The target is a DNA-binding protein from Bacillota, or possibly one domain of it. Its site combines strands bearing hydrophobic side chains with neighbouring loops, helices and several lysines.

Target sequence: MYKHILNLLDKGDIEYKSFKHEPVLDYKKAKKVRERFNFEGVESKSLFIKSKSGKYYVFVTVKGTRLDSKKMKKLLGEKVSIASGKELTEKTDCIPGCAAPFGYSKEITLIIDKNIFSYDKFVFSPAKPEITIEIRTKDIKKILDVSENKIIYY

Starting binder sequence: MTLEEAYEEALEEYFPNEELNEKADEAYEYFRPAYAMGEYGTPEEVIDDMKELYRDEIEDAFNN

The binder is a 64-residue minibinder that meets the site through its second and third helices and the loop between them. All structures, and the effects of all swaps, are computed rather than measured. Each design is made from the best so far, called the reference, and compared with it.

The first design swaps Tyr30 to Ser, Ala34 to Glu and Asp49 to Trp, and is predicted to be a far poorer binder than the reference. No reliable complex emerges. Serine is too short to copy Tyr30's packing on the target's Leu47, Phe48 and Ile82, and tryptophan cannot keep Asp49's salt bridge to target Lys45. Either loss could matter.

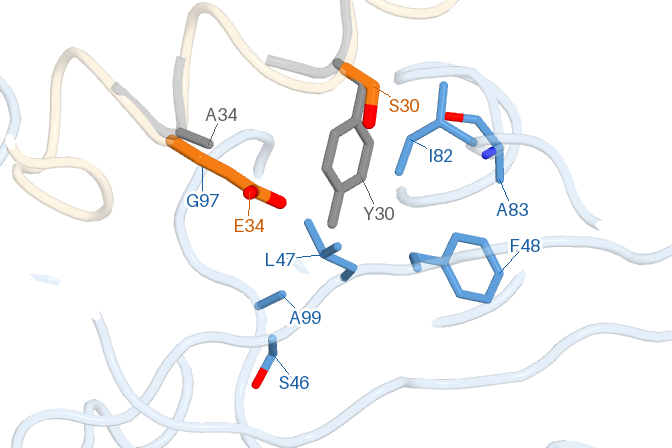
Tyr30 to Ser and Ala34 to Glu, overlaid on the reference near target Ser46, Phe48, Ile82 and Gly97, with old side chains gray, new ones orange and target residues blue. These views use one predicted model apiece and draw its polar contacts as dashes; some don't hold up in repeat predictions, and the text doesn't count them.

Next come Glu26 to Gln, Tyr40 to Asn, Leu53 to Lys and Tyr54 to Ala. Predicted binding is greatly diminished, and the binder's placement becomes uncertain. In the reference, Leu53 lies against the target's Leu67, Ser81 and Ile82, a largely nonpolar patch that probably disfavors lysine. The aromatic rings resting on target Lys45 and Ser81 also disappear.

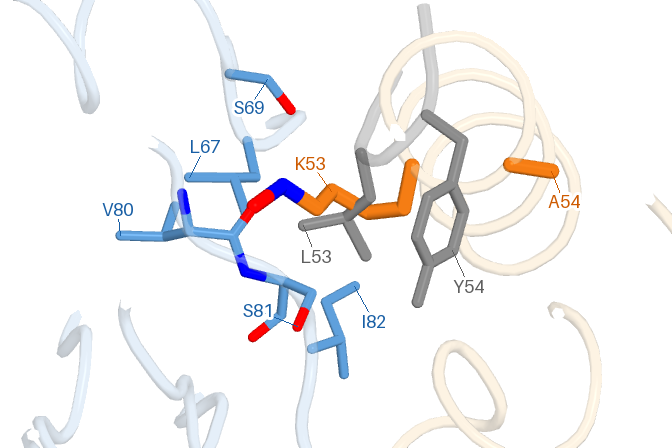
Leu53 to Lys and Tyr54 to Ala beside target Leu67, Ser81 and Ile82.

For Glu39 to Trp, Tyr40 to Glu and Glu57 to Gln, the computed verdict is destabilizing for binding. Trp39 gives up a hydrogen bond to the target's Ser46 backbone and reaches toward its Val123 and Phe124. Glu40 gains a salt bridge to target Lys45, while neutral Gln57 loses one to target Lys79. The new contacts apparently do not repay the old.

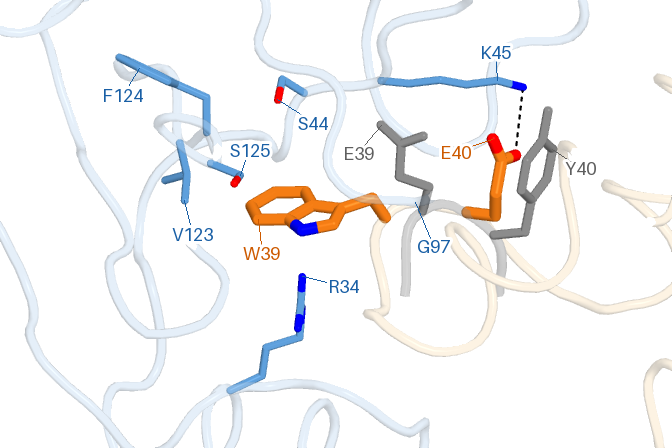
Glu39 to Trp and Tyr40 to Glu near target Lys45, Val123 and Phe124.

Modeling suggests that with Lys23 to Leu, Ala27 to Gly, Met37 to Ala and Glu39 to Gln, the binder retains its affinity. Positions 23 and 27 make little or no contact. Ala37 touches only target Gly97, surrendering Leu25, Ile95 and Cys98, while Gln39 hydrogen-bonds to the target's Ser46 and Gly97 backbone. Methionine's reach seems dispensable here, and the reference stays.

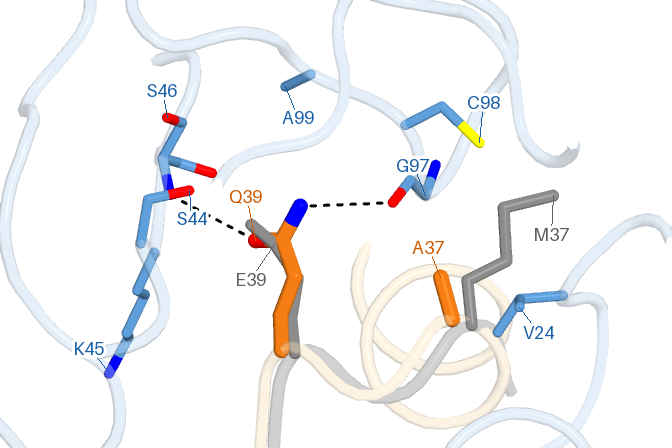
Met37 to Ala and Glu39 to Gln near target Ser46, Gly97 and Cys98.

After Tyr7 to Phe, Ala10 to Leu, Met37 to Ala and Glu39 to Gln, the binder is expected to bind as before. The first two lie in helix 1, without lasting target contact. Gln39 again bonds to the target's Ser46 backbone, suggesting that this interaction needs polarity but no charge. These swaps are also set aside.

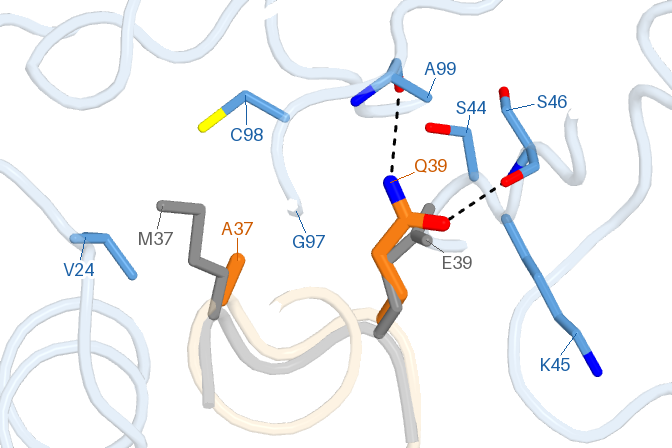
Met37 to Ala and Glu39 to Gln near target Ser46, Gly97 and Ala99.

Swapping Ala27 to Val and Glu57 to Asp is predicted to make a poorer binder. Val27 gains packing on target Ile82 and Asp57 keeps the salt bridge to target Lys79, but the binder's Tyr30 loses its hydrogen bond to the target's Ser46 backbone. These small shifts do not clearly explain the decline.

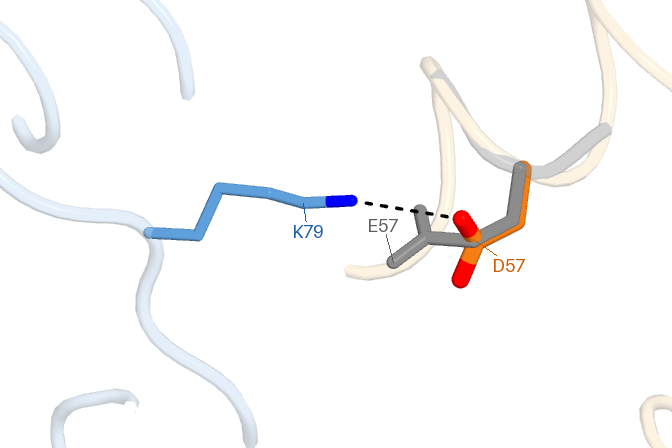
Glu57 to Asp beside target Lys79.

With Asp48 to Phe and Glu52 to Val, predicted binding is sharply diminished, leaving no dependable model of the complex. Asp48 only grazes target Arg66, but Glu52 hydrogen-bonds to both the side chain and backbone of target Ser69. Valine's side chain cannot form such bonds, making it the stronger suspect.

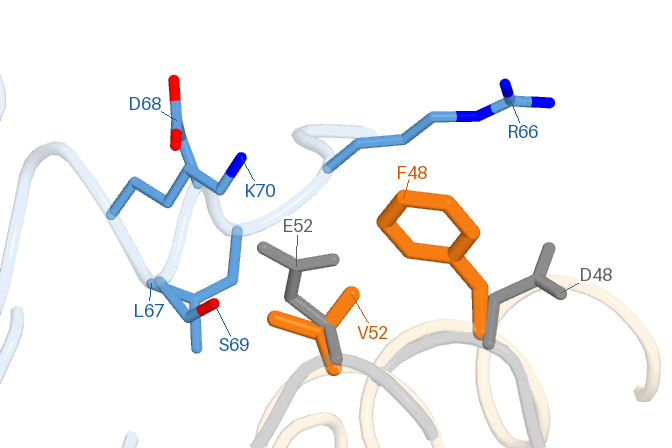
Glu52 to Val and Asp48 to Phe beside target Arg66, Asp68 and Ser69.

For Asn17 to Thr, Ala34 to Val and Ala36 to Glu, the predicted verdict is stabilizing. Position 17 is off the interface. Val34 settles onto target Gly97, which alanine only brushes. Glu36 lies against target Asp26 and adds a hydrogen bond to the target's Tyr27 backbone. These gains plausibly outweigh lost contacts, including the binder's Tyr30 bond to target Ser46. This design becomes the reference.

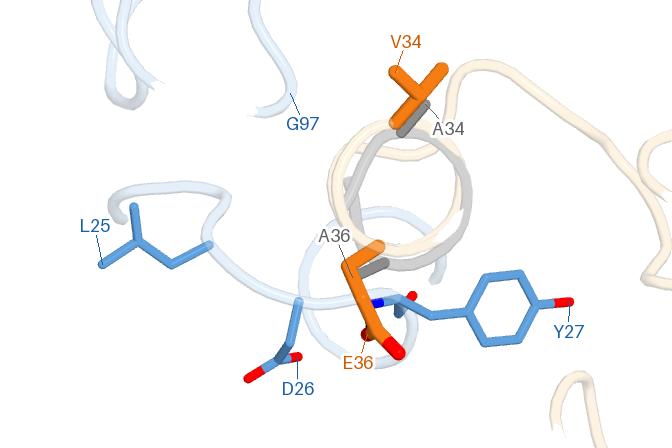
Ala36 to Glu and Ala34 to Val near target Asp26, Tyr27 and Gly97.

Modeling suggests that with Pro16 to Ile, Tyr35 to Phe, Glu39 to Gln and Leu53 to Phe, the binder gains affinity. Ile16 makes no lasting contact, Phe35 preserves the packing on target Tyr27, and Gln39's contacts become faint. Phe53 keeps leucine's partners and extends to the target's Ile49 and Val80. Fuller coverage of this hydrophobic patch is a likely, though not isolated, cause. All four swaps enter the reference.

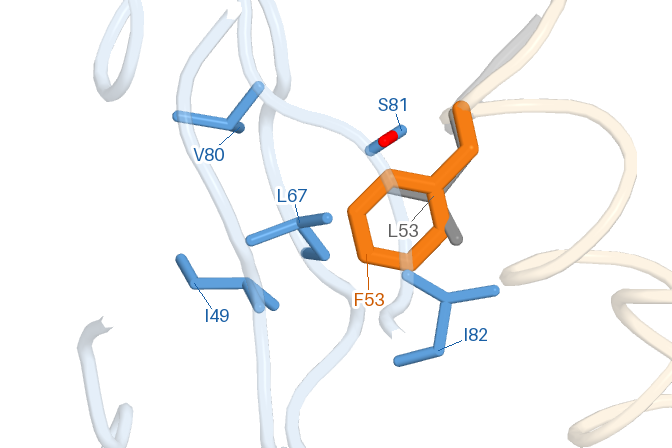
Leu53 to Phe among target Ile49, Leu67, Val80 and Ile82.

After Phe35 to Met and Tyr40 to Val, the binder is predicted to bind far more loosely, and its position is unresolved. The swaps remove the rings that rest on target Tyr27 and Lys45. Flexible methionine and short valine may be poor substitutes for those broad, flat surfaces.

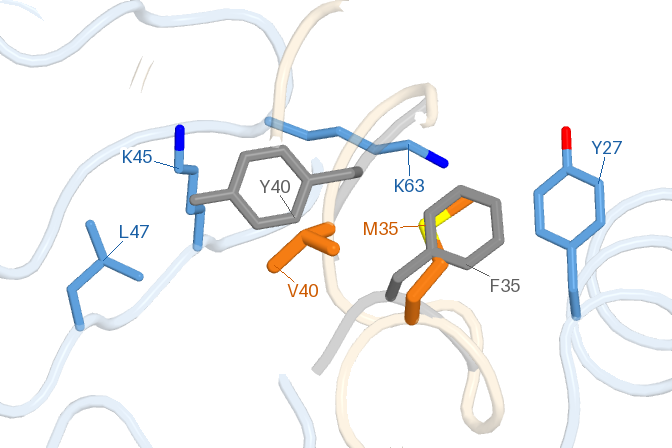
Tyr40 to Val and Phe35 to Met, overlaid on the reference near target Tyr27 and Lys45.

Swapping Phe31 to Glu and Met37 to Val is expected to give a much poorer binder, with no convincing fit. Glutamate puts a charge where Phe31 covers the target's hydrophobic Ile82. Earlier designs tolerate alanine at 37, which points toward position 31, although branched valine could also strain the helix.

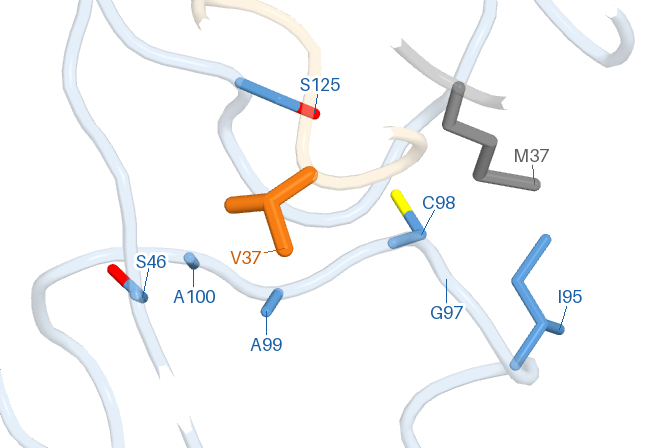
Met37 to Val, overlaid on the reference near target Ile95, Gly97 and Cys98.

The next design has Glu36 to Arg, Tyr40 to Asp, Gly41 to Gln and Asp56 to Gln. Predicted binding is strongly diminished, and no trustworthy arrangement results. In the reference, Glu36 and the Gly41 backbone both hydrogen-bond to target Tyr27, and Tyr40 covers target Lys45, whereas Asp56 hardly participates. Disturbing several neighbouring anchors may unseat the binder's loop.

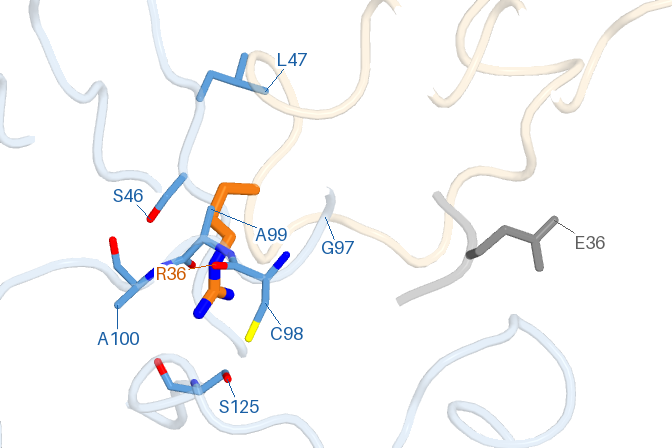
Glu36 to Arg, overlaid on the reference with target Ser46, Gly97 and Ala99.

For Val34 to Arg and Met37 to Gln, the computed verdict is neutral. Both new side chains rest on target Gly97, and they hydrogen-bond to the target's backbone at Ser46 and Pro96, respectively. These polar contacts may offset methionine's lost packing. The reference is unchanged.

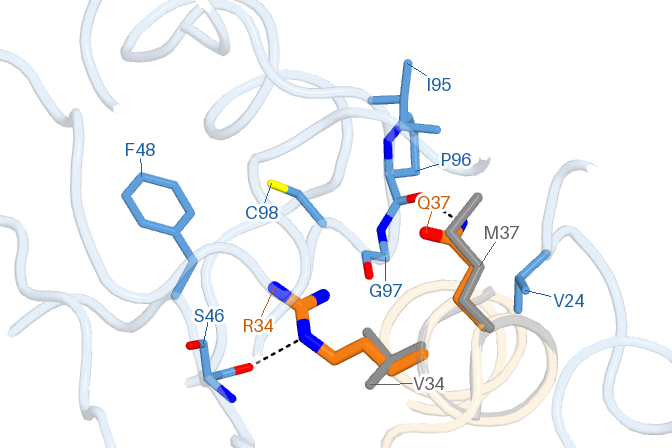
Met37 to Gln and Val34 to Arg near target Ser46, Pro96 and Gly97.

Modeling suggests that with Tyr30 to Leu and Phe35 to Gly, the binder loses much of its affinity. No clear binding position remains. Leucine is hydrophobic but lacks a hydroxyl to bond to the target's Phe48 backbone. Glycine removes the packing on target Tyr27 and may also loosen helix 2.

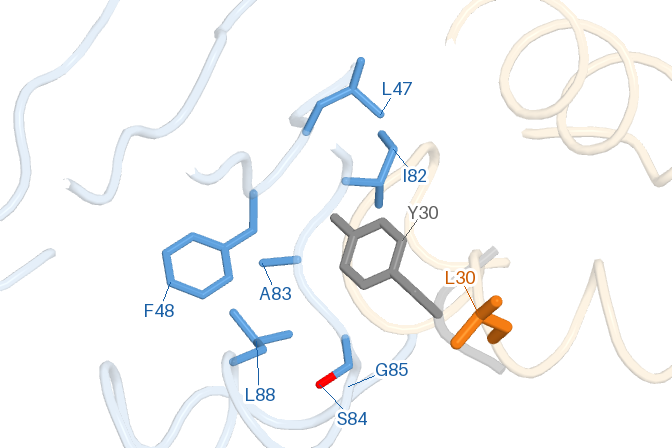
Tyr30 to Leu beside target Leu47, Phe48 and Ile82.

After Pro33 to Leu and Glu36 to Ala, the binder is predicted to bind more loosely. Leu33 still touches target Pro96 but leaves Gly97, and Ala36 loses the hydrogen bonds to target Tyr27. The binder's Met37 also slips off target Ile95 and Gly97. This fits a useful role for Glu36, though losing proline may contribute.

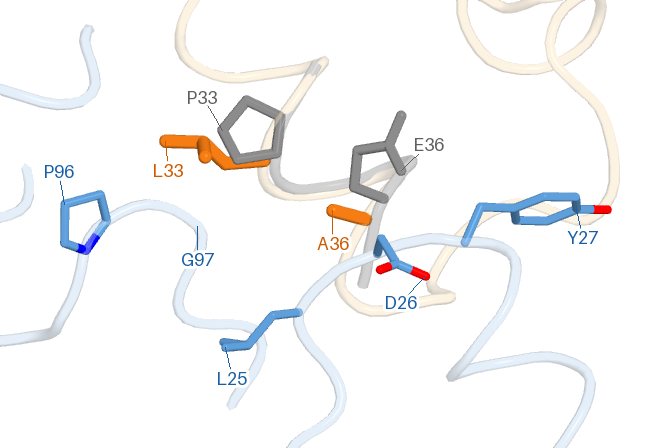
Glu36 to Ala and Pro33 to Leu near target Asp26, Tyr27, Pro96 and Gly97.

Swapping Ala27 to Met and Phe62 to Leu is predicted to make a better binder. Met27 lies against target Ile82, which alanine scarcely reaches, while position 62 stays off the interface. Valine also reaches Ile82 in an earlier, poorer design, so contact alone is no guarantee; unbranched methionine may suit the helix better. Both swaps join the reference.

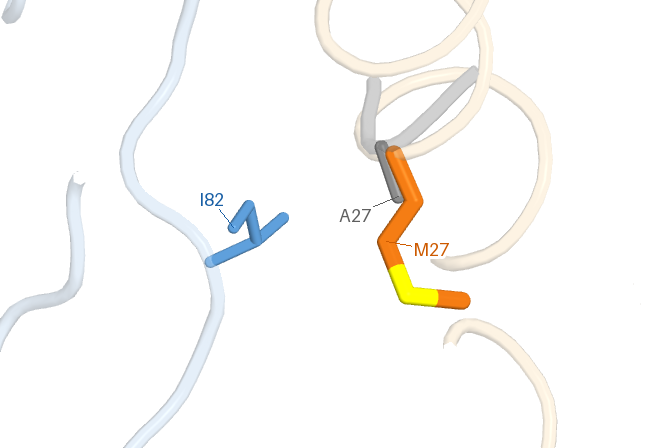
Ala27 to Met beside target Ile82.

With Val34 to Arg, Gly38 to Tyr and Thr42 to Leu, predicted binding is greatly diminished, and the complex cannot be modeled reliably. Arg34 is tolerated in an earlier design, and Thr42 only skims target Tyr27. Suspicion falls on Gly38, whose backbone hydrogen-bonds to target Lys63 and whose loop may have no room for a ring.

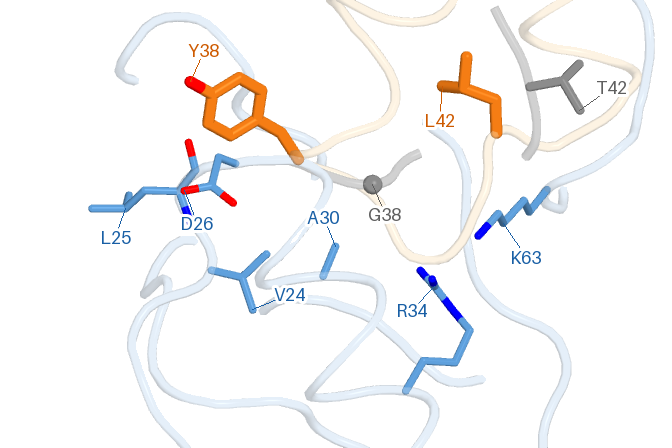
Gly38 to Tyr and Thr42 to Leu, overlaid on the reference near target Asp26, Arg34 and Lys63.

The best design overall is the one that introduces Met27 and Leu62, carrying forward Ile16, Thr17, Val34, Phe35, Glu36, Gln39 and Phe53. It is predicted to bind far better than the starting binder, with a confidently modeled interface.

Final binder sequence: MTLEEAYEEALEEYFITEELNEKADEMYEYFRPVFEMGQYGTPEEVIDDMKEFYRDEIEDALNN

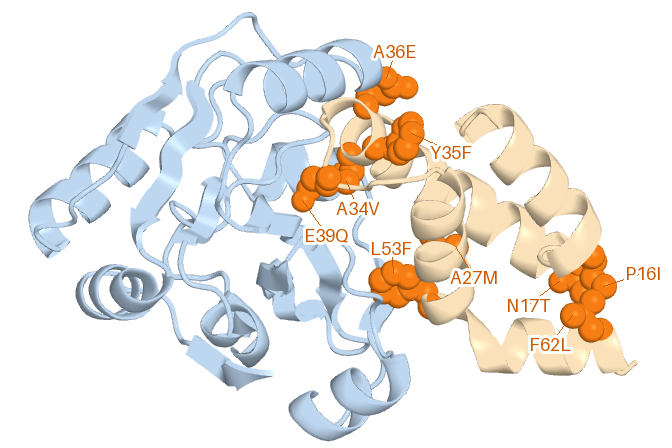
The final complex, with the target pale blue, the binder pale orange and side chains that differ from the start as orange spheres.

Although no swap is tested alone, the predictions favor a consistent pattern. The target's hydrophobic patch around Ile82 is best covered by the binder's Met27, Phe31 and Phe53, together with Tyr30, which also bonds to the target's backbone. Aromatic rings at binder positions 35 and 40 suit target Tyr27 and Lys45. Around these, the predictions favor Glu36 and Glu52 for hydrogen bonds to target Tyr27 and Ser69, and acids at 49 and 57 opposite target Lys45 and Lys79. Binder positions 34, 37 and 39 accept more variety. The predictions disfavor putting charge on the hydrophobic patch, stripping away the aromatic rings, and replacing the binder's loop glycines, Gly38 and Gly41, with larger residues.